# Fitting a minibinder to a rhodanese domain-containing protein

The surface this minibinder covers on its target, a rhodanese domain-containing protein, is a helical stretch and the loop that follows it. Methionine, phenylalanine and proline side chains form a greasy strip, with charged residues along its edge.

The target sequence: MKEKIIVDVRTREEFVKEHIKGAINIPLYDIDFYIPFLIEREVLLYCDTGRRAEIAARKLKERGINAAMIGEEEVKEYEKEGKGIICAVNFVSVRGGKEKEFEESVEELCRATDEMPGFLGSKLLKVNGISAIGSGLPGELRNEEVKPTKYIILTYWESKETHDESHMSEIFRKAFEKMPALLSQMPYEEFYEVLR

The starting binder: SKIKEIKKQIREKGKEARKNQNAEKLAQGVSQILQDNPSEINSADDVKQIMDAFVEVIKFFKHKQKIFLYKVYYSLIMMLVMRLQ

Structure prediction before any mutation:
Amino acid sequence: MKEKIIVDVRTREEFVKEHIKGAINIPLYDIDFYIPFLIEREVLLYCDTGRRAEIAARKLKERGINAAMIGEEEVKEYEKEGKGIICAVNFVSVRGGKEKEFEESVEELCRATDEMPGFLGSKLLKVNGISAIGSGLPGELRNEEVKPTKYIILTYWESKETHDESHMSEIFRKAFEKMPALLSQMPYEEFYEVLR
Amino acid sequence: SKIKEIKKQIREKGKEARKNQNAEKLAQGVSQILQDNPSEINSADDVKQIMDAFVEVIKFFKHKQKIFLYKVYYSLIMMLVMRLQ
């Protein structure tokens, strides 16, 4: 009897968030490279709606591999494991004249975190204006330059734990050392669960 | 110097706190040492020396305690540098 394996053909980002317990992630765009690993196995494939899994199953069957898909409703009945993706949001105000140095410092921090386990990427947002009328209506940005210059740093992590672990590293601490002198006030951090 | 004495106090608090892995006691103790010596920390180099001493103490704690202590580290270094300005 061949060993049975469950293969999740979704993206890595989808897999780390939540997947069938014990499943192996082989995204559809990589499936051909992993055919040698799948030979001599009974392969059960799944994704969210079944479309990617159907394509993968067809590819594997054409190569003589015993492959079948798990239907969308059947997937719901499997035990799941994995981590919710977390976004750390840092609200930062930068001293006048320090904007370029700050942006370079964030780039250095991002390079330091690229090598950290569980880091999934980042975005740096700079204030572009203020709506005087509020959300949901056509608004006029004030003509005044926004000061102090405000930024939002978004970092994405497999979990809160991987975020916390990265900040213990010497590489991160060294990259961070330059930042406090650039700021006009204490930064504020919130953690969000990424829903989609 | 007074910075040397502050570093010594931090190390002594660290030895005391790590006996029972009491990260909260270390954090409170270091915060108090800094509050008791507000006029003695006058440069970025002073801040660096003090915070390097704190990191050396943090290294002797268990993983979960380190997570908490590094959060304290980032808060304290921000506060000290902002106060210099």
């Amino acid at each position: 009897m061949k060993e049975k394996i469950i293969v999740d053909v979704r993206t890595r980002e989808e897999f780390v968030k939540e997947h069938i317990k014990g499943a192996i992630n082989i995204p559809l765009y990589d499936i051909d490279f992993y055919i040698p690993f799948l030979i001599e196995r009974e392969v059960l494939l799944y994704c969210d709606t079944g479309r990617r899994a159907e394509i993968a199953a067809r590819k594997l069957k054409e190569r003589g591999i015993n492959a079948a898909m798990i239907g969308e409703e059947e997937v719901k009945e499997y035990e799941k494991e994995g981590k919710g993706i977390i976004c750390a949001v840092n609200f930062v105000s930068v001293r006048g004249g320090k904007e370029k140095e700050f942006e370079e410092s964030v780039e250095e921090l991002c390079r330091a975190t690229d090598e950290m386990p569980g880091f999934l990427g980042s975005k740096l947002l700079k204030v572009n204006g203020i709506s005087a009328i509020g959300s949901g209506l056509p608004g006029e940005l004030r003509n005044e330059e926004v000061k102090p210059t405000k930024y939002i740093i978004l970092t994405y992590w497999e979990s809160k734990e991987t975020h916390d672990e990265s900040h213990m590293s010497e590489i991160f601490r060294k990259a961070f050392e330059k930042m406090p002198a650039l700021l006009s006030q204490m930064p504020y951090e919130e953690f969000y669960e990424v829903l989609r | 110097s007074k910075i040397k004495e502050i570093k010594k106090q931090i190390r002594e608090k660290g030895k005391e706190a790590r006996k029972n892995q009491n990260a909260e006691k270390l954090a409170q103790g270091v915060s108090q040492i800094l509050q008791d010596n507000p006029s003695e920390i006058n440069s970025a180099d002073d801040v660096k020396q003090i915070m390097d001493a704190f990191v050396e103490v943090i290294k002797f704690f268990k993983h979960k305690q380190k997570i908490f202590l590094y959060k304290v580290y980032y808060s304290l270094i921000m506060m000290l540098v902002m106060r210099l300005q």

The binder has 85 residues, so every higher number below belongs to the target. Binder helix 4 lies along the strip, from Met168 past Phe176 to Met186, while helix 3 faces Arg173 and Glu177.

The structures and binding effects here are a prediction model's presumably sensible guesses, and none has been measured. Each variant is built on, and compared with, the best design so far: the incumbent.

## The ends of helix 4

The binder's last residue, Gln85, rests against the target's Arg95 and hydrogen-bonds to it. Is a variant with Gln85 to Asp at least as good as the starting design?

Prediction: Yes, it roughly matches it. Asp85 forms a salt bridge with Arg95, but trading one polar contact for another at the chain's end seems to gain little. The starting design stays.

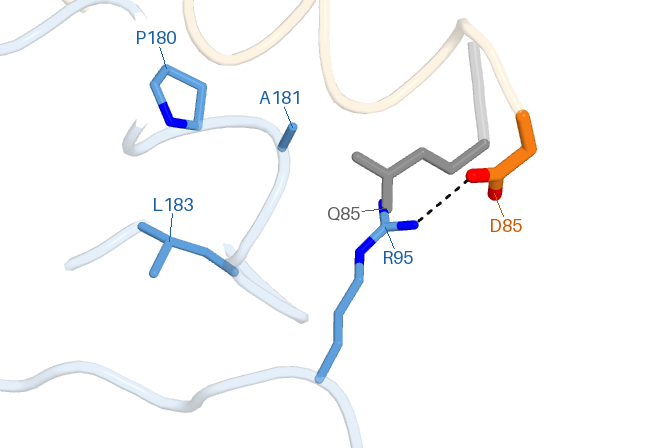
Gln85 to Asp, with the old side chain gray, the new one orange, and target residues Arg95, Pro180, Ala181 and Leu183 blue. Throughout, dashed lines are the polar contacts of just the one model drawn; a bond that most other predictions lack is treated as absent in the text.

Lys66, early in helix 4, only grazes the target's Met168. Would Lys66 to Phe tighten or loosen the grip?

Prediction: Loosen it, by a lot. The binder can no longer be placed reliably on the target, so there are no contacts to explain the loss.

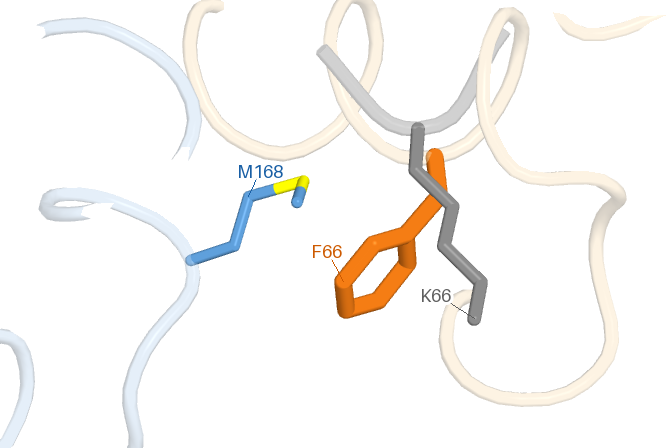
Lys66 to Phe beside the target's Met168.

## The patch around Phe176 and Pro180

Binder Met78 nestles among Phe176, Pro180, Leu183, Met186 and Pro187. Does Met78 to Ile reduce binding?

Prediction: No, it increases it, and this variant becomes the incumbent. Ile78 touches the same residues, and a branched, less flexible side chain may fill this hydrophobic patch at a smaller cost in lost motion. An unfavourable approach of binder Asp52 to Glu177 also disappears.

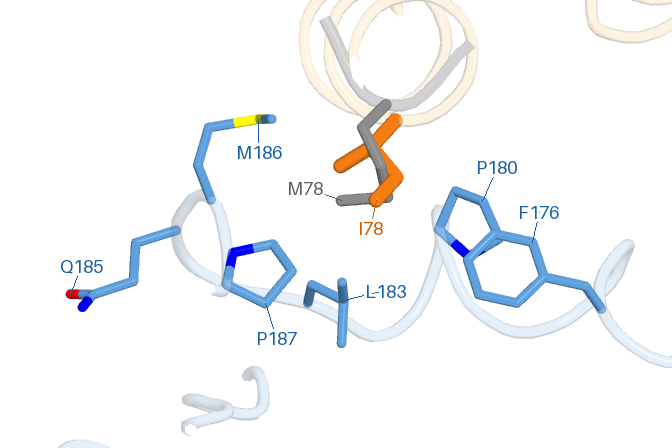
Met78 to Ile among the target's Phe176, Pro180, Leu183, Met186 and Pro187.

One helical turn along, Val81 leans on Pro180 and Ala181. What is the verdict on Val81 to Ala?

Prediction: Neutral; binding is about flat, and Val81 stays. Alanine keeps Pro180 but loses the target's Ala181, which suggests that the lost contact is worth little.

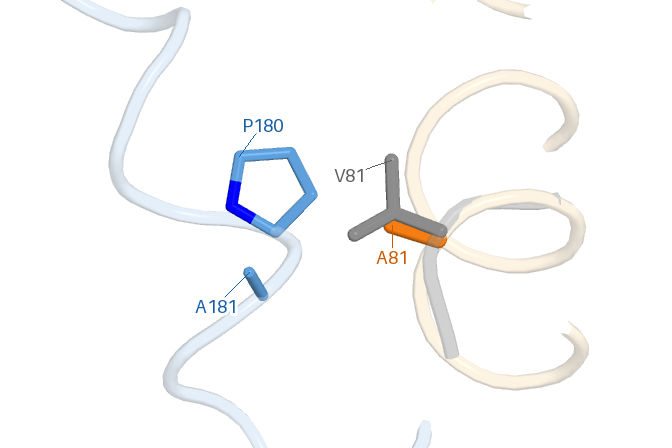
Val81 to Ala near the target's Pro180 and Ala181, with the old binder laid onto the new pose.

The next variant combines Ala17 to Leu, Val57 to Ala and Val81 to Met. Of the old residues, only Val81 steadily touches the target, at Pro180 and Ala181. How does it compare with the incumbent?

Prediction: It binds comparably and is not kept. Met81 reaches the same partners as valine, while positions 17 and 57, in helices 1 and 3, still make no lasting contact.

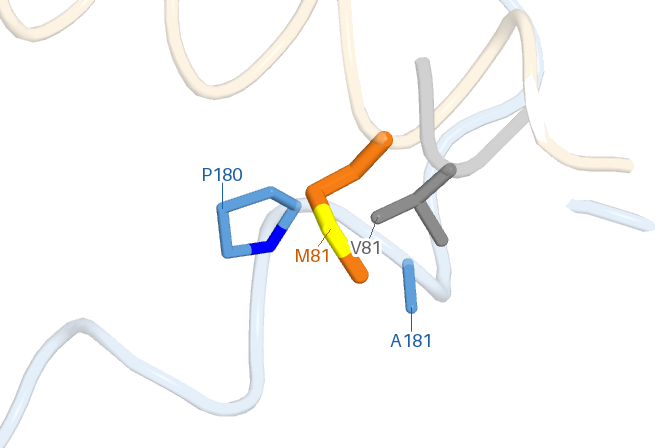
Val81 to Met beside the target's Pro180 and Ala181.

## The central face of helix 4

Binder Tyr70 lies against Met168 and Arg173. Up, down or flat: where does Tyr70 to Glu take binding?

Prediction: Down. Glu70 makes a salt bridge with Arg173 and touches His167 and Met168, while Met168 trades its contact with binder Ile67 for His63 and Lys66. The new charge pair apparently cannot replace a broad aromatic ring.

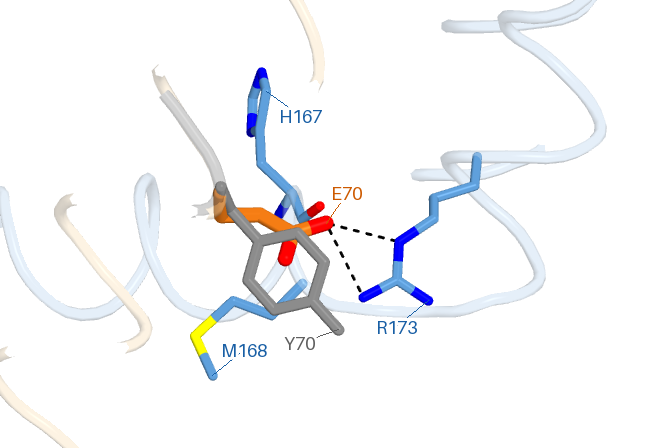
Tyr70 to Glu with the target's His167, Met168 and Arg173.

Next to Tyr70, binder Tyr74 hydrogen-bonds to the backbone of His167 and presses against that residue, Phe172 and Phe176. Ile78 fills the hydrophobic patch beyond. Does a variant with Tyr70 to Leu, Tyr74 to Phe and Ile78 to Leu at least equal the incumbent?

Prediction: No, it falls short. Leu70 loses Arg173, Leu78 loses Leu183, and Phe74, though it reaches Arg173, has no hydroxyl for the backbone bond. A new salt bridge from binder Lys71 to Asp164 does not appear to compensate.

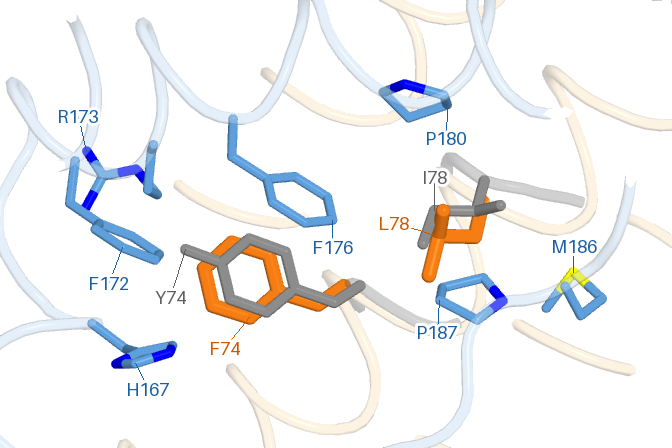
Ile78 to Leu and Tyr74 to Phe, with target residues including His167, Phe172, Phe176 and Pro180.

Ile78 touches Phe176, Pro180, Leu183, Met186 and Pro187. Would Ile78 to Leu alone strengthen or weaken the hold?

Prediction: Probably neither, so Ile78 stays. Leu78 lets go of Leu183, but binder Met82 picks it up. Either branched side chain seems to serve, which points to one or both tyrosine substitutions as the previous variant's problem.

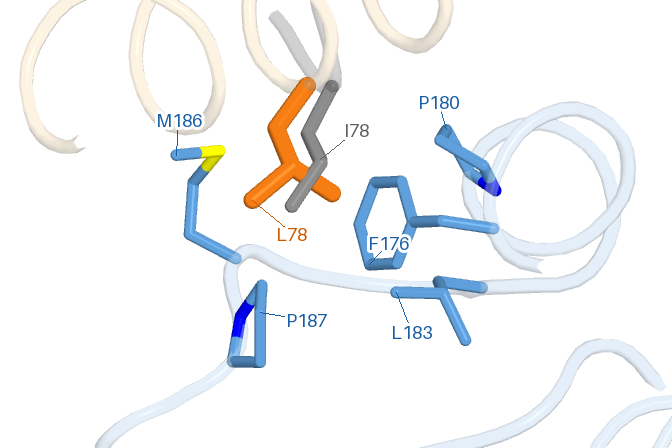
Ile78 to Leu among the target's Phe176, Pro180, Leu183, Met186 and Pro187.

## Around Met168 and His167

Binder Lys66 skims Met168, Ile67 touches Asp164 and Met168, and Tyr70 spans Met168 and Arg173. Do Lys66 to Ile, Ile67 to Met and Tyr70 to Glu together reduce binding?

Prediction: Yes, sharply. No trustworthy arrangement of the complex emerges. Glu70 is already unfavourable alone, but the roles of the other two substitutions cannot be separated.

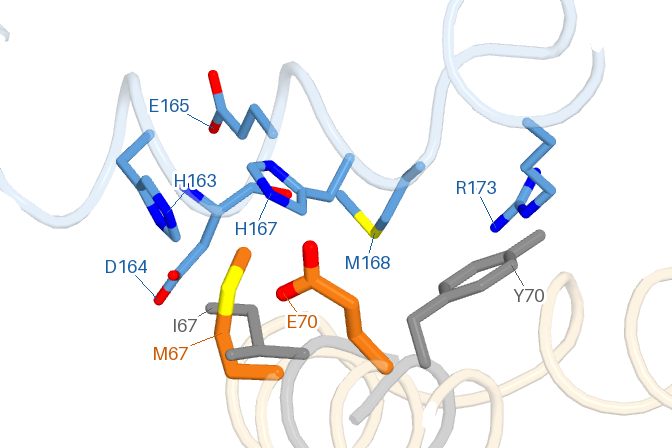
Tyr70 to Glu and Ile67 to Met, with target residues including Asp164, His167, Met168 and Arg173.

Binder Lys48 forms a salt bridge with Glu177, Tyr74 sits against His167, Phe172 and Phe176, and Val81 covers Pro180 and Ala181. What is the verdict on combining Lys48 to Arg, Tyr74 to Trp and Val81 to Gln?

Prediction: Strongly unfavourable; binding drops a long way. The binder's position becomes too uncertain to read contacts from. Tryptophan may be too bulky for the tyrosine's site, though this variant does not isolate it.

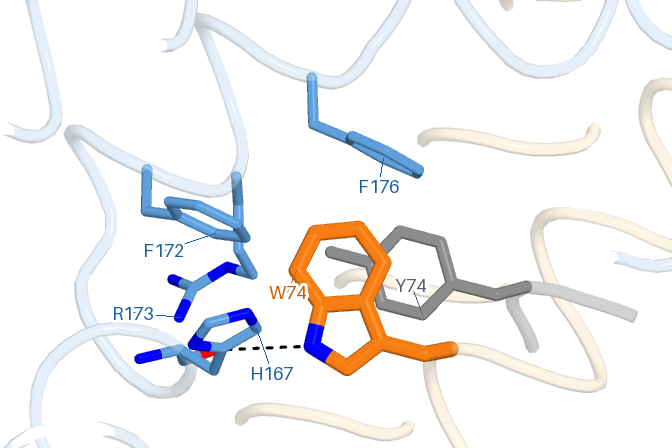
Tyr74 to Trp with the target's His167, Phe172, Arg173 and Phe176.

Lys66 makes only glancing contact with Met168. After Lys66 to Gln, how does the binder compare with the incumbent?

Prediction: It binds about as well, and Lys66 stays. Gln66 and binder His63 settle against Met168 as Ile67 loses it. Given the phenylalanine result, position 66 may prefer a flexible, polar side chain.

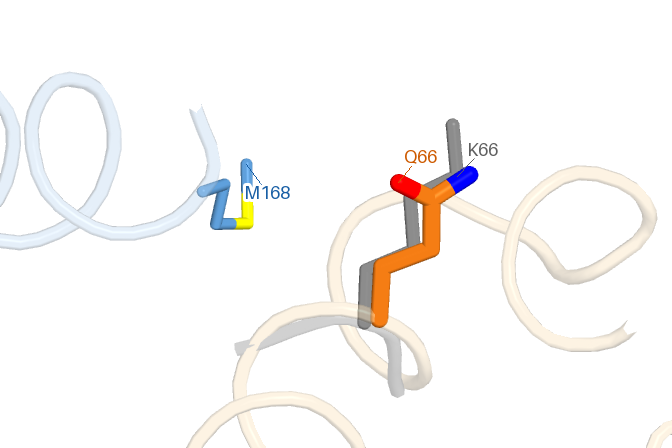
Lys66 to Gln beside the target's Met168.

## Arg173 and the charged rim

Met51, in binder helix 3, has no steady contact with the target. Does Met51 to Gly send binding up, down or leave it flat?

Prediction: Up, and this variant becomes the incumbent. Gly51 itself hardly reaches Arg173, but that arginine gains a salt bridge with binder Asp52 and a hydrogen bond with Tyr73. Meanwhile Tyr70 loses Arg173, and Ile78 loses Leu183. Glycine usually costs a helix some stability, but here removing the side chain may give Arg173 room to meet better partners.

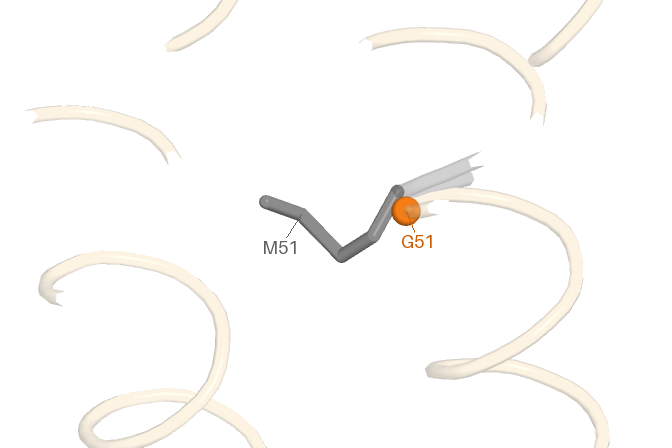
Met51 to Gly, with no target residue close enough to be drawn.

Tyr70 now rests on Met168, Ile78 sits in the Phe176 patch, and Gln85 hydrogen-bonds to Arg95 and the backbone of Ala181. Does a variant with Tyr70 to Leu, Ile78 to Leu and Gln85 to Arg clear the incumbent's bar?

Prediction: No, it falls far short. Both leucines keep their predecessors' partners, but Arg85 scarcely meets Arg95, plausibly because like charges repel. Links from binder Lys48 to Glu177 and His63 to Glu161 vanish, as does Tyr73's hydrogen bond to Arg173, although Lys71 pairs with Asp164. No single substitution can take the blame.

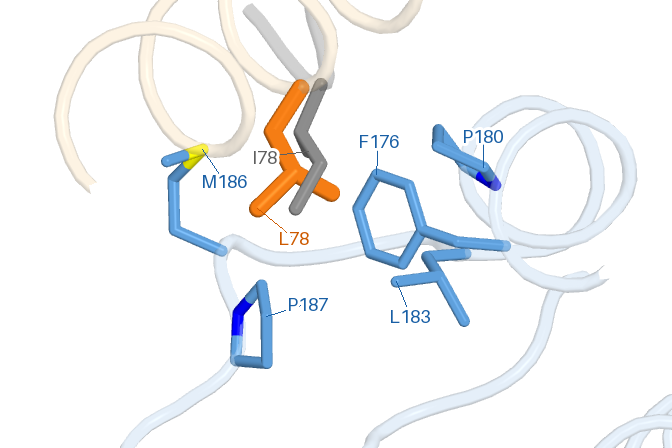
Ile78 to Leu with the target's Phe176, Pro180, Leu183, Met186 and Pro187.

Gly51 just brushes Arg173. Would Gly51 to Asn tighten or loosen the grip?

Prediction: Loosen it, so Gly51 stays. Asn51 finds no steady partner, and Arg173 returns to Tyr70, giving up its salt bridge with Asp52 and hydrogen bond with Tyr73. Polar asparagine thus behaves like greasy methionine, supporting the idea that space is what matters here.

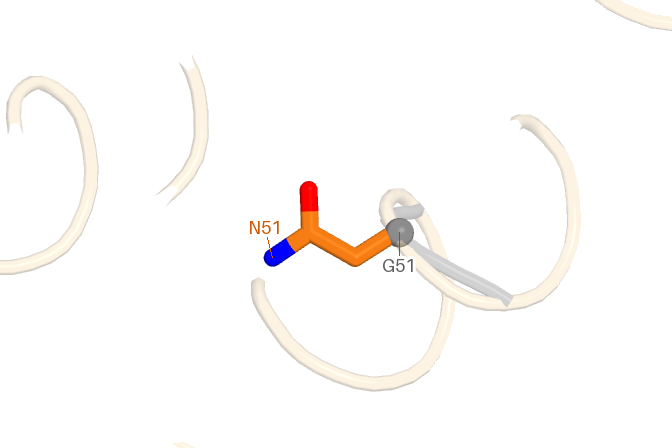
Gly51 to Asn, with the old binder laid onto the new pose and no target residue near enough to draw.

## Helix 4 and the Met186 loop

Binder Met82 lies along Gln185 and Met186, Val81 touches Pro180 and Ala181, and Ala17 has no steady target contact. Do Ala17 to Leu, Val81 to Ala and Met82 to Leu together reduce binding?

Prediction: No, they increase it, and all three are carried forward. Leu82 adds Ser184 to its loop contacts, Ala81 keeps only Pro180, and Leu17 stays off the interface. Binder Ile77 now meets Phe176 and Pro180, although Lys48 loses its salt bridge and His63 its bond to Glu161. Helix 4 may be seating more snugly. Leu17 and Ala81 each appear in earlier neutral variants, making Leu82 a plausible contributor, but it is never tested alone.

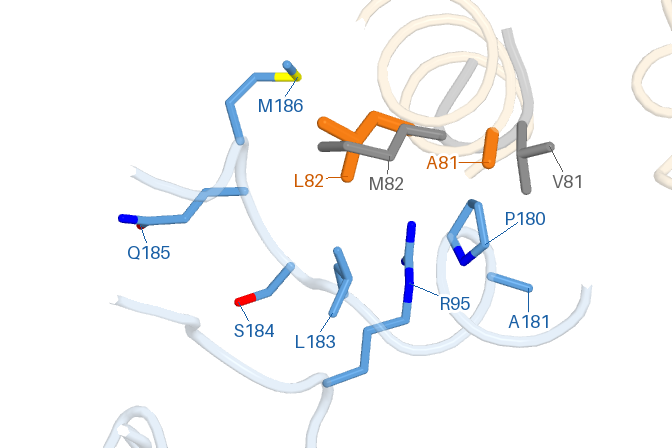
Met82 to Leu and Val81 to Ala, with target residues including Pro180, Ala181, Ser184, Gln185 and Met186.

Lys66 is at the fringe of Met168, Ile67 touches Asp164 and Met168, and Leu82 covers Ser184 through Met186. What verdict does a variant with Lys66 to His, Ile67 to Tyr and Leu82 to Thr earn?

Prediction: Unfavourable; binding falls steeply. The binder shifts on the target, with His66 hydrogen-bonding to Arg173, Thr82 to Arg95, and Tyr67 left without a steady partner. Asp52 loses its salt bridge to Arg173. Changing hydrophobic contacts at both ends of helix 4 may let it slip.

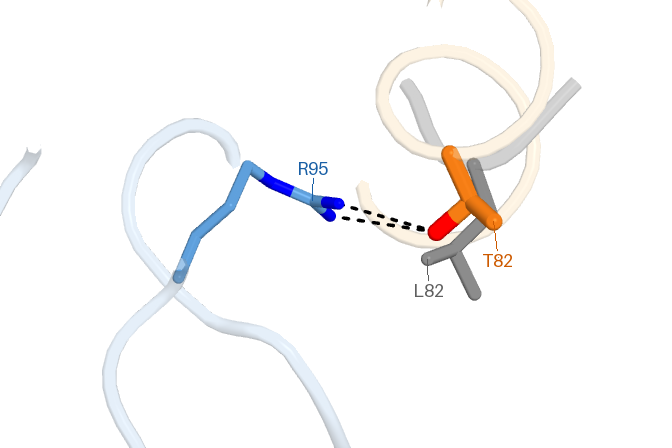
Leu82 to Thr near the target's Arg95, with the old binder laid onto the new pose.

## The whole interface

The best design carries Ala17 to Leu, Met51 to Gly, Met78 to Ile, Val81 to Ala and Met82 to Leu. It is predicted to bind far better than the start, with a confidently modelled interface.

Its sequence: SKIKEIKKQIREKGKELRKNQNAEKLAQGVSQILQDNPSEINSADDVKQIGDAFVEVIKFFKHKQKIFLYKVYYSLIIMLALRLQ

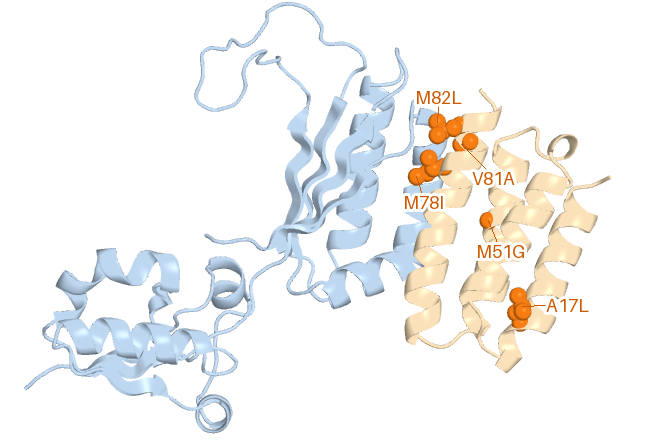
The final complex, with the target pale blue, the binder pale orange and side chains that differ from the start as orange spheres.

The predictions favour a hydrophobic face on helix 4: Ile67 and Tyr70 against Met168, Tyr74 against Phe172 and Phe176 with its hydroxyl on the His167 backbone, and Ile77 beside Pro180. Position 78 suits isoleucine or leucine, and leucine at 82 fits the Met186 loop in the best combination. Position 81 tolerates alanine, valine or methionine, and 85 takes glutamine or aspartate.

On the rim, they favour glycine at 51, which appears to let the target's Arg173 engage Asp52 and Tyr73, and a flexible polar residue at 66. They argue against filling the space at 51, putting phenylalanine at 66, or replacing Tyr70 with glutamate, even for a salt bridge. Replacing Tyr74 or Ile67, or placing arginine opposite Arg95, also looks risky, though that evidence comes only from combined substitutions.